# A minibinder for the tyrosine-rich face of a PadR domain

How can a small helical protein cover a row of tyrosine rings while also suiting the polar loops beside them? The rings offer hydrophobic surface, but their hydroxyls, the nearby charges and any exposed backbone all need water or a hydrogen-bonding partner. This is the problem posed by the target, a transcription regulator PadR N-terminal domain-containing protein from a Candidatus Bathyarchaeota archaeon. All structures and effects described here are model predictions, and none has been checked by experiment.

Target sequence: MKIDRNSNLRVRVIKTFTDILVIKYLKNKPSSSGYQILRYLNETLSIPFSPGTIYNEVYTLERKGFIKSSGNQDCRYYSLTVQGEELLNETVGKKKEIQDIVAEILSK

The starting binder, a 70-residue miniprotein: GEKLTKKVSELTEEDIGRIYERLFMYLVEKGYPIDLIQALLNALDIALNKNDQAEFKKIFDLMEEEIEKN

The predicted pose of the binder on its target:
């Protein structure tokens, strides 16, 4: 099914949750590189995440303390921190609130 | 800076991951504008996916030169 306007909206909505998508991946696949995250998300969601987007997101999440790195400067692998796990659980727990916000935006 | 020691067609997933991680992290640490780092990394990835050796090397060398600057 080809819906160019709907495809653009789908991409926008999914990319709004890029941080949560990275965190969810790392919960299931700890000690993963930024490139592994990129490949998985592109393949699973059939959305063309760019490497710049994913590497910046990973950098931002690490600065915020939601993920941590191991390895050396040439080989970094990322894992979820306690704070990252808490963020994921909190976000999932707000599913209904998020749905209501989207419904309000789309009302009238 | 690092030199590209393999042809693009010979780069493994691990090689690509190390290249992308290094280029992104070192330029961010030098205070390079994030939007520009993202654009360059995306252009590098486009060249990689086209198996465009000349374009990949050009962008790679450009980013490595910026890492080497004072």
């Amino acid at each position: 099914m080809k819906i160019d306007r709907n495809s653009n909206l789908r991409v926008r909505v999914i990319k709004t949750f890029t941080d949560i998508l990275v965190i969810k991946y790392l919960k299931n696949k700890p000690s993963s590189s930024g490139y592994q995250i990129l490949r998985y998300l592109n393949e699973t969601l059939s959305i063309p995440f760019s490497p710049g987007t994913i590497y910046n997101e990973v950098y931002t999440l690490e600065r915020k303390g939601f993920i941590k790195s191991s390895g050396n400067q040439d080989c970094r692998y990322y894992s979820l921190t306690v704070q990252g796990e808490e963020l994921l659980n909190e976000t999932v727990g707000k599913k209904k609130e998020i749905q209501d916000i989207v419904a309000e935006i789309l009302s009238k | 800076g690092e030199k590209l020691t393999k042809k693009v067609s010979e780069l493994t997933e691990e090689d690509i991951g190390r290249i992308y991680e290094r280029l992104f992290m070192y330029l961010v640490e030098k205070g390079y504008p994030i939007d520009l780092i993202q654009a360059l990394l995306n252009a590098l990835d486009i060249a990689l996916n086209k198996n465009d050796q000349a374009e990949f090397k050009k962008i790679f060398d450009l980013m490595e030169e910026e890492i080497e600057k004072n």

The binder's first helix lies across the target's Tyr35, Tyr55 and Tyr59 and reaches the loop running from Gln73 to Arg76. Its second helix meets the target's Ser50, Pro51, Gly52 and Asn56. Every substitution is in the binder, and each trial starts from the best design so far.

## The first helix and the target's tyrosines

Trial 1 combines Glu21Phe in the first helix with Asn42Tyr in the second, and ranks far worse. Phe21 still lies against the target's Tyr55 and Arg76 but cannot make the glutamate's hydrogen bond to Tyr78. Tyr42 only grazes the target's Ser50 and Pro51, whereas the asparagine bonds to Ser50 and the Gly52 backbone. Both rings displace polar contacts, so either could be responsible.

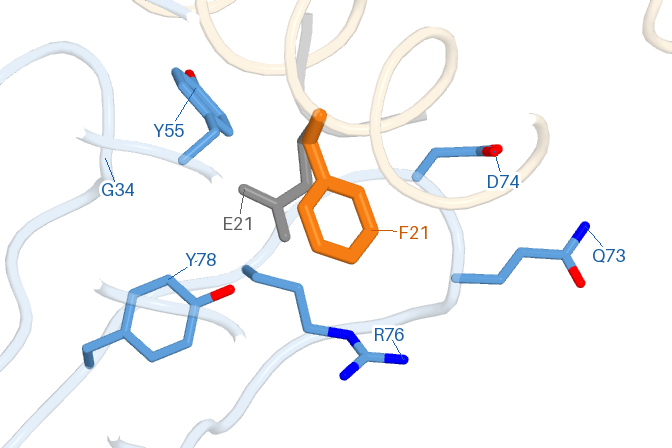
Glu21Phe near the target's Tyr55, Arg76 and Tyr78, with the old side chain gray, the new one orange and target residues blue. Only one of the repeated predictions is pictured each time, with dashes for its possible hydrogen bonds; some don't hold up in repeat predictions, and the text doesn't count them.

Trial 2, Phe24Asp, is predicted to be strongly deleterious. The phenylalanine, on the first helix, spans the target's Tyr55, Asn56 and Tyr59, while aspartate reaches only Tyr55. The binder's Glu21 also loses its bond to the target's Tyr78. A small charged group is probably a poor replacement for a ring that covers aromatic surface.

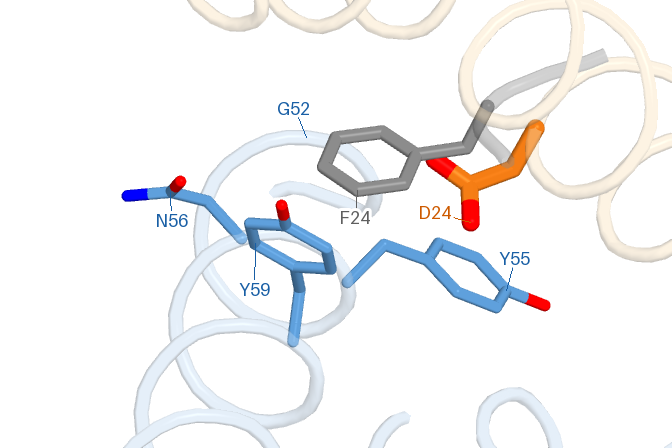
Phe24Asp with the target's Gly52, Tyr55, Asn56 and Tyr59.

In trial 3, Tyr20Phe and Gln38Tyr together rank far worse. Beforehand, Tyr20 rests on the target's Tyr35, Pro51 and Tyr55, and Gln38, on the second helix, bonds to the target's Gly52 backbone. The variant cannot be placed reliably on the target, so no contacts show whether the missing hydroxyl or the added ring is at fault.

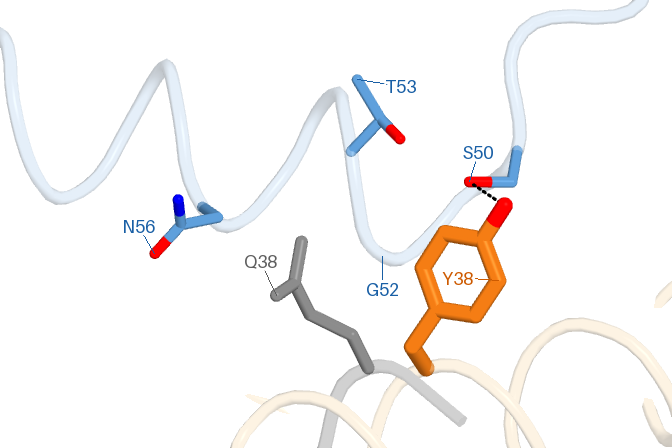
Gln38Tyr with the target's Ser50, Gly52, Thr53 and Asn56.

Trial 4 tests Ile16Leu, which ranks worse. Both isomers lie against the target's Tyr35, but the salt bridge from the binder's Glu13 to the target's Arg39 disappears. Moving the side-chain branch away from the backbone may alter how this end of the first helix sits.

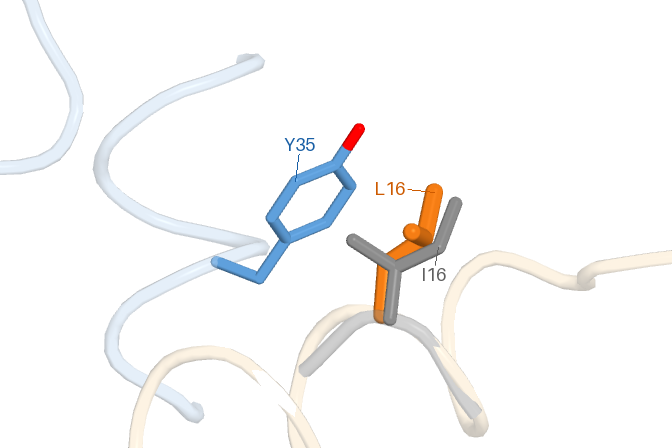
Ile16Leu beside the target's Tyr35.

Trial 5 pairs Ile16Leu with Arg22Lys and is predicted to be strongly deleterious. Leu16 again touches the target's Tyr35, and the Glu13 salt bridge is again lost, as is the contact of the binder's Leu41 with the target's Pro51. Position 22, also on the first helix, merely brushes the target's loop with either side chain. Lysine seems to add to the penalty, though its own contacts do not say why.

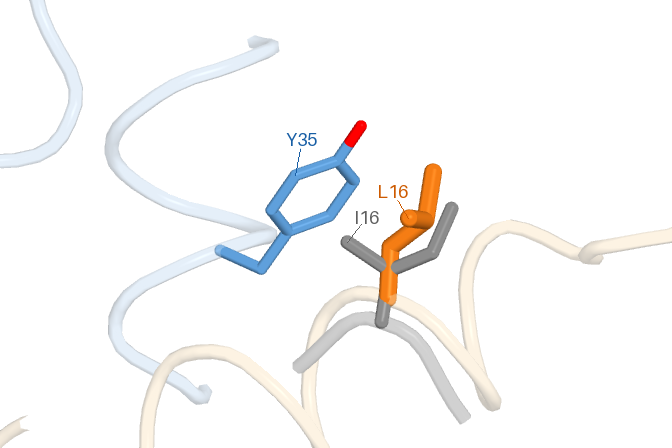
Ile16Leu, here accompanied by Arg22Lys, beside the target's Tyr35.

## The second helix and its neighbours

For trial 6, Ile34Asn, the predicted effect is neutral. This second-helix position goes from grazing the target's Asn56 to hydrogen bonding with it, while the binder's Gln38 loses its bond to the target's Gly52 backbone. The gain and loss may cancel, and the isoleucine stays.

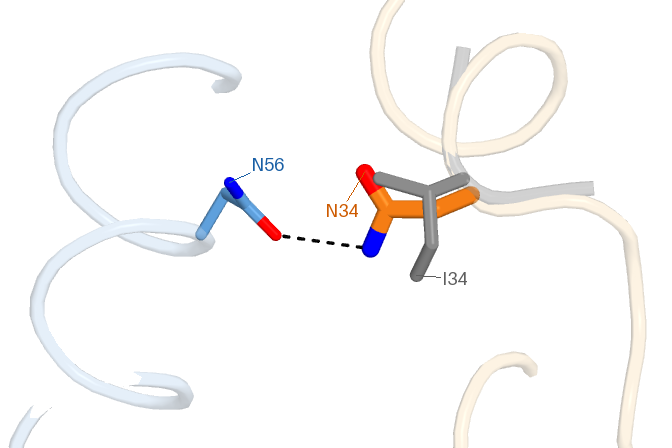
Ile34Asn beside the target's Asn56.

Trial 7 introduces Met25Phe and Asp45Val, and the design ranks far worse. Met25, on the first helix, lies against the target's Tyr59, and Asp45, on the second, against its Pro51. The more hydrophobic pair yields no dependable complex, which leaves the cause unresolved.

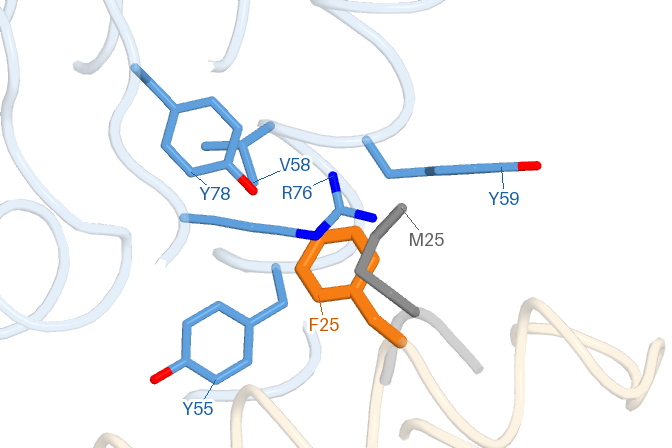
Met25Phe with the target's Tyr55, Val58, Tyr59, Arg76 and Tyr78.

Trial 8, Glu29Lys with Asn42Asp, is predicted to be beneficial, and both are carried forward. Lys29, on the first helix, just reaches the target's Gln73, where glutamate has no steady contact. Asp42 keeps the bonds to the target's Ser50 and Gly52 backbone, and a carboxylate may accept them more strongly than an amide. Elsewhere, Met25 gains contact with the target's Arg76, and Gln38 moves its hydrogen bond to the target's Asn56. The credit cannot be divided between the substitutions.

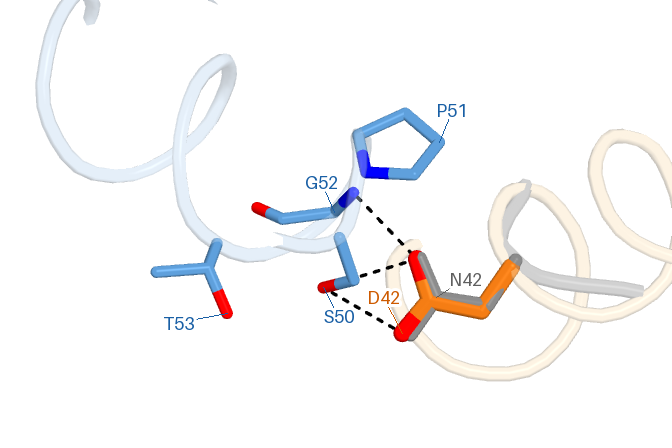
Asn42Asp with the target's Ser50, Pro51, Gly52 and Thr53.

Glu13Ile, Arg22His and Asp42Glu make up trial 9, which ranks far worse. Ile13 touches the target's Tyr35 and Arg39 but cannot form the salt bridge, and His22 only skims the target's Asp74. Glu42 keeps the charge yet loses the bonds to the target's Ser50 and Gly52, suggesting that an extra methylene overshoots this site. The other two substitutions may share the blame.

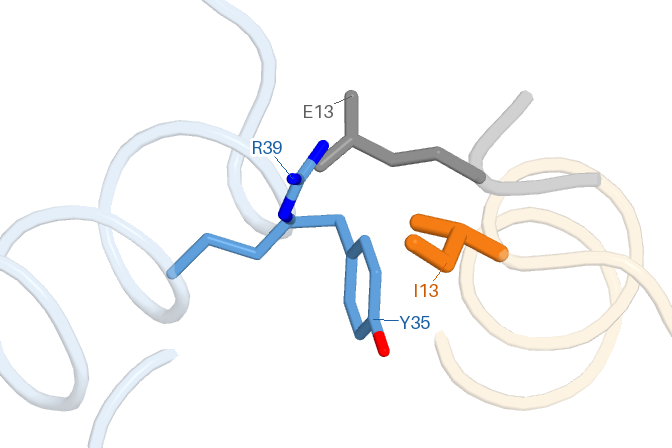
Glu13Ile with the target's Tyr35 and Arg39.

## The target's loop from Gln73 to Arg76

Trial 10 makes the single substitution Glu21Asp, which ranks better and joins the best design so far. Glutamate has by now a salt bridge to the target's Arg76 as well as its bond to Tyr78. Aspartate gives up both, bonding instead to the target's Tyr55 and Arg76 backbone and lying against Asp74. The shorter acid may let the helix settle more comfortably against the loop.

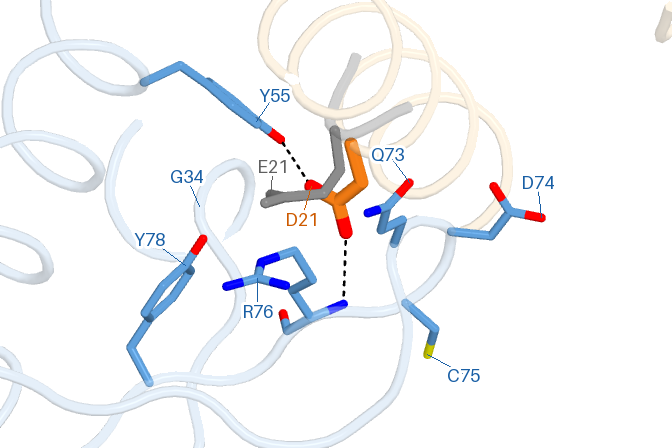
Glu21Asp with the target's Tyr55, Asp74, Arg76 and Tyr78.

In trial 11, Arg22Lys alone is predicted to be deleterious. In the current design Arg22 forms a salt bridge with the target's Asp74, whereas lysine makes only glancing contact with Gln73 and Asp74. Charge is conserved, so arginine's reach and broad guanidinium group are the likely difference.

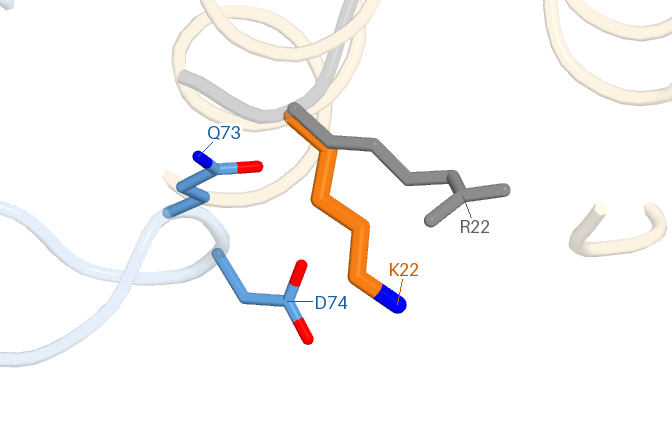
Arg22Lys near the target's Gln73 and Asp74.

Trial 12, Met25Gln with Gln38Met, leaves the ranking about the same and is not kept. Gln25 stays against the target's Arg76 but leaves Gln73. Met38 covers the target's Gly52 and Asn56 without the glutamine's hydrogen bond. That bond appears dispensable, unless the substitutions offset each other.

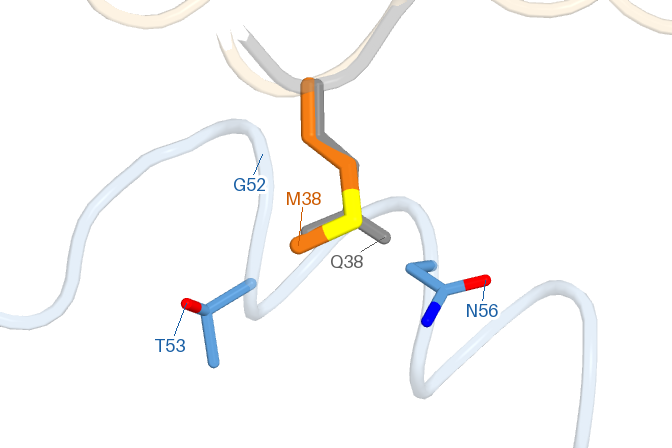
Gln38Met with the target's Gly52, Thr53 and Asn56.

## Around the target's Tyr55 and Pro51

Trial 13 brings together Arg18Glu, Phe24Leu and Leu41Phe, with a strongly deleterious predicted effect. On the first helix, Glu18 loses arginine's faint contact with the target's Asp74 and Cys75. Leu24 loses the target's Asn56 and Tyr59, and Phe41, on the second helix, loses Pro51, so both touch only Tyr55. Moving the ring between helices apparently fails to preserve the fit, although the charge reversal could also contribute.

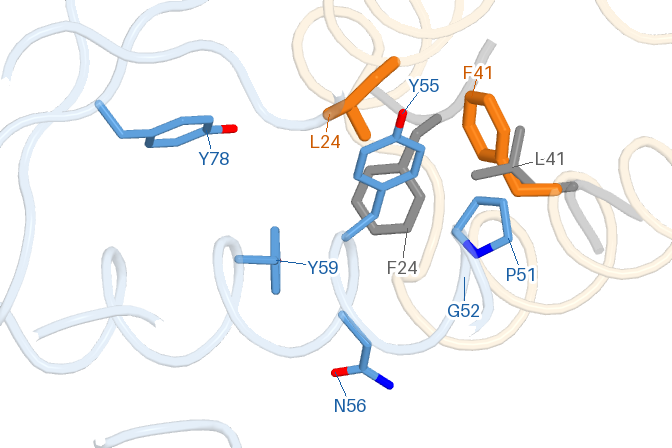
Leu41Phe and Phe24Leu with the target's Pro51, Gly52, Tyr55, Asn56 and Tyr59.

With Leu41Lys, trial 14 ranks far worse. Leucine sits on the target's Pro51 and Tyr55, but lysine lies against the target's Leu38 and Pro51, and the whole binder shifts. The binder's Tyr20 pulls away from the target's Pro51 and Tyr55. A charge in this nonpolar cluster is probably costly enough to favor a different placement.

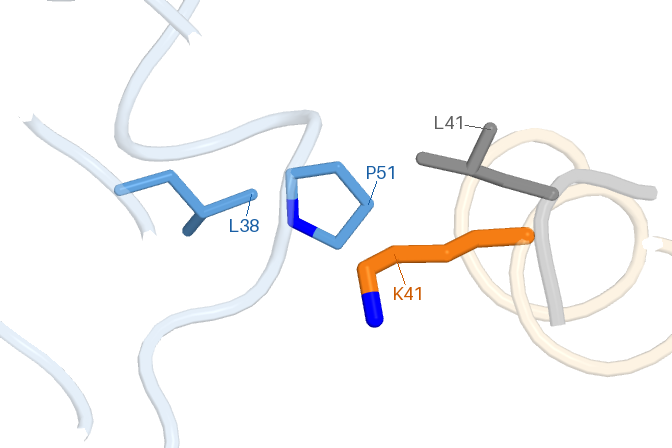
Leu41Lys with the target's Leu38 and Pro51, the old binder laid onto the new pose.

Trial 15 combines Phe24Leu with Asp42Asn and is predicted to be strongly deleterious. It removes the ring over the target's Tyr55 and Tyr59, along with the charge facing Ser50 and Gly52. The resulting placement is too uncertain to interpret. Asparagine makes the same bonds as aspartate in the starting design, which casts more suspicion on the leucine without isolating it.

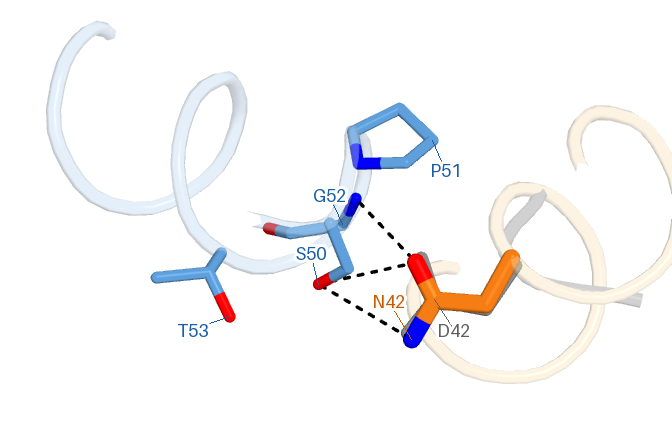
Asp42Asn with the target's Ser50, Pro51, Gly52 and Thr53.

Gly17Trp, in trial 16, ranks worse. This first-helix glycine scarcely meets the target's Tyr35 and Tyr55, whereas tryptophan lies against Ser33, Tyr35, Cys75 and Tyr77. The binder's Arg22 loses its salt bridge to the target's Asp74. Despite the added contact, the bulky ring may hinder the helix's close approach.

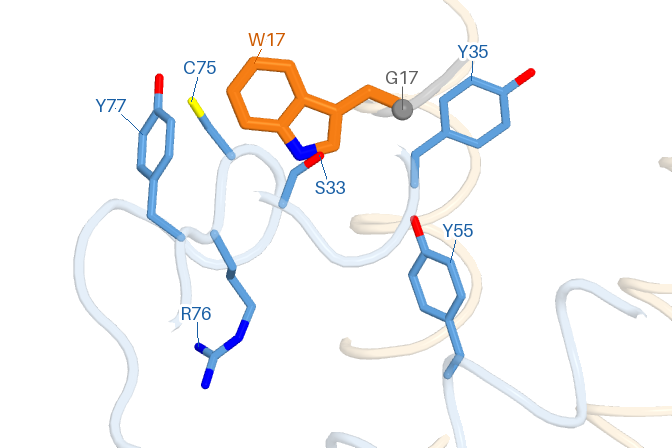
Gly17Trp with the target's Ser33, Tyr35, Cys75 and Tyr77.

Trial 17 pairs Phe24Leu with Leu41Ile and ranks far worse. Leu24 keeps the target's Tyr55 and Tyr59, while Ile41 keeps Pro51 and Tyr55 and adds Gly52. Positions 24 and 38 both lose contact with the target's Asn56, but such small changes hardly explain so large a drop. Every replacement of Phe24 so far accompanies a large loss, which suggests that the ring itself matters.

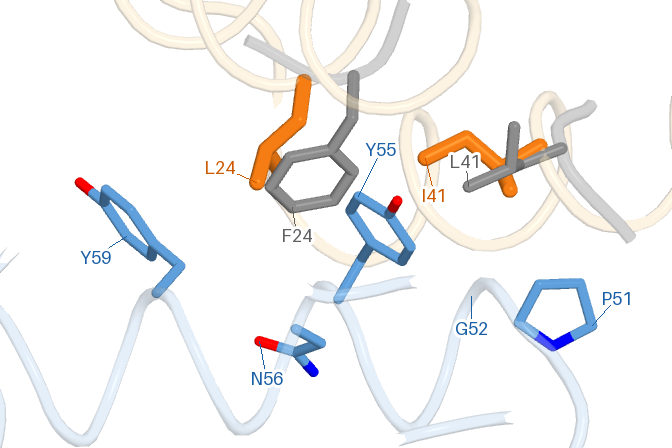
Leu41Ile and Phe24Leu with the target's Pro51, Gly52, Tyr55, Asn56 and Tyr59.

## Along the target's Tyr35 and Gly52

Trial 18, comprising Ile16Val, Arg18Gln and Gln38Ala, is predicted to be beneficial, and all three are kept. Val16 stays on the target's Tyr35, Gln18 has no steady partner, and Ala38 touches only the target's Gly52. The binder's Asp21 trades its bond to the target's Arg76 backbone for bonds to Ser33 and the Tyr35 backbone, and its own backbone now bonds to Tyr55. The Arg22 salt bridge is lost, so it is evidently not essential. Smaller side chains may permit this reseating, but no one substitution can be credited.

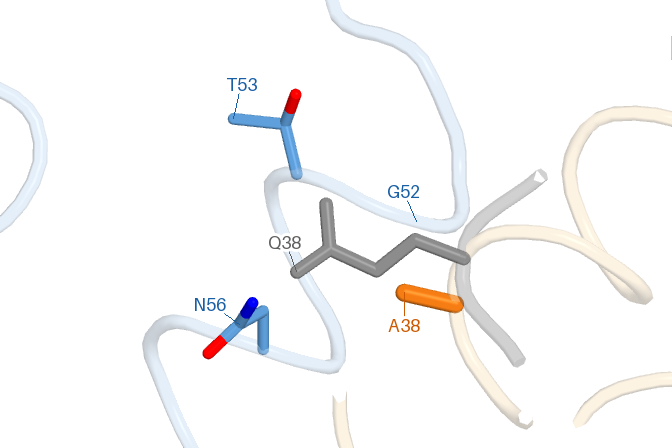
Gln38Ala with the target's Gly52, Thr53 and Asn56.

In trial 19, Tyr20Phe, Arg22Ser and Val28Ala together rank far worse. Phe20 retains the contacts with the target's Tyr35, Pro51 and Tyr55, and Ser22, like the arginine, only grazes Asp74. Ala28, on the first helix, no longer reaches the target's Tyr59, and Asp21 loses the backbone-mediated bonds to the target's Tyr35 and Tyr55. These losses may explain the drop, though none is traced to a single substitution.

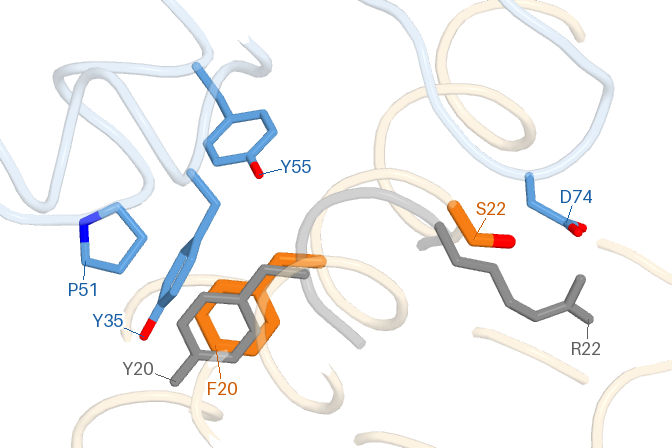
Tyr20Phe and Arg22Ser with the target's Tyr35, Pro51, Tyr55 and Asp74.

## The interface as a whole

The best design overall comes from trial 18 and carries Ile16Val, Arg18Gln, Glu21Asp, Glu29Lys, Gln38Ala and Asn42Asp. It ranks far better than the start, and its interface is predicted with confidence.

Final sequence: GEKLTKKVSELTEEDVGQIYDRLFMYLVKKGYPIDLIAALLDALDIALNKNDQAEFKKIFDLMEEEIEKN

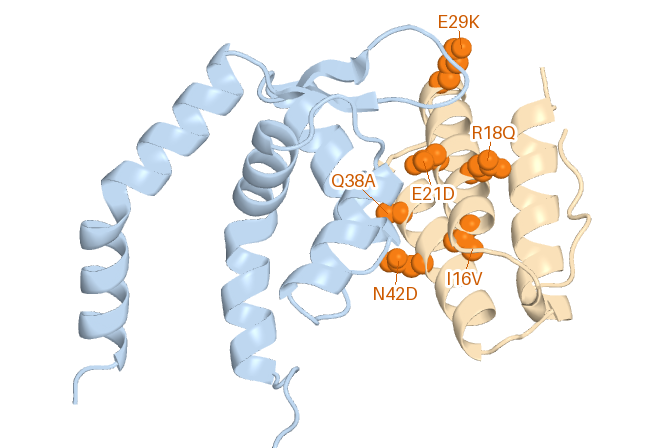
The final complex, with the target pale blue, the binder pale orange and the side chains that differ from the start as orange spheres.

The predictions favor a nonpolar centre in which the binder's Tyr20, Phe24 and Leu41 gather around the target's Tyr55, with Val16 on the target's Tyr35 and Val28 on its Tyr59. The evidence is clearest for a ring at 24 and an uncharged side chain at 41; Tyr20 and Val28 are only ever changed alongside other residues.

Around that centre, the predictions favor short acids: Asp21 bonding to the target's Ser33, Tyr55 and Tyr35 backbone, and Asp42 to its Ser50 and Gly52 backbone. At the edges, Glu13 pairs with the target's Arg39, while Met25 and Tyr26 meet the target's loop around Asp74. Arginine is preferred to lysine at 22, and alanine suffices at 38.

They argue against aspartate at 24, lysine at 41, leucine at 16 and tryptophan at 17. Designs with new rings at 21, 25, 38, 41 or 42 also rank far worse, though each carries other substitutions. On this target, the predictions reward side chains that fit the available space over those that simply add contact.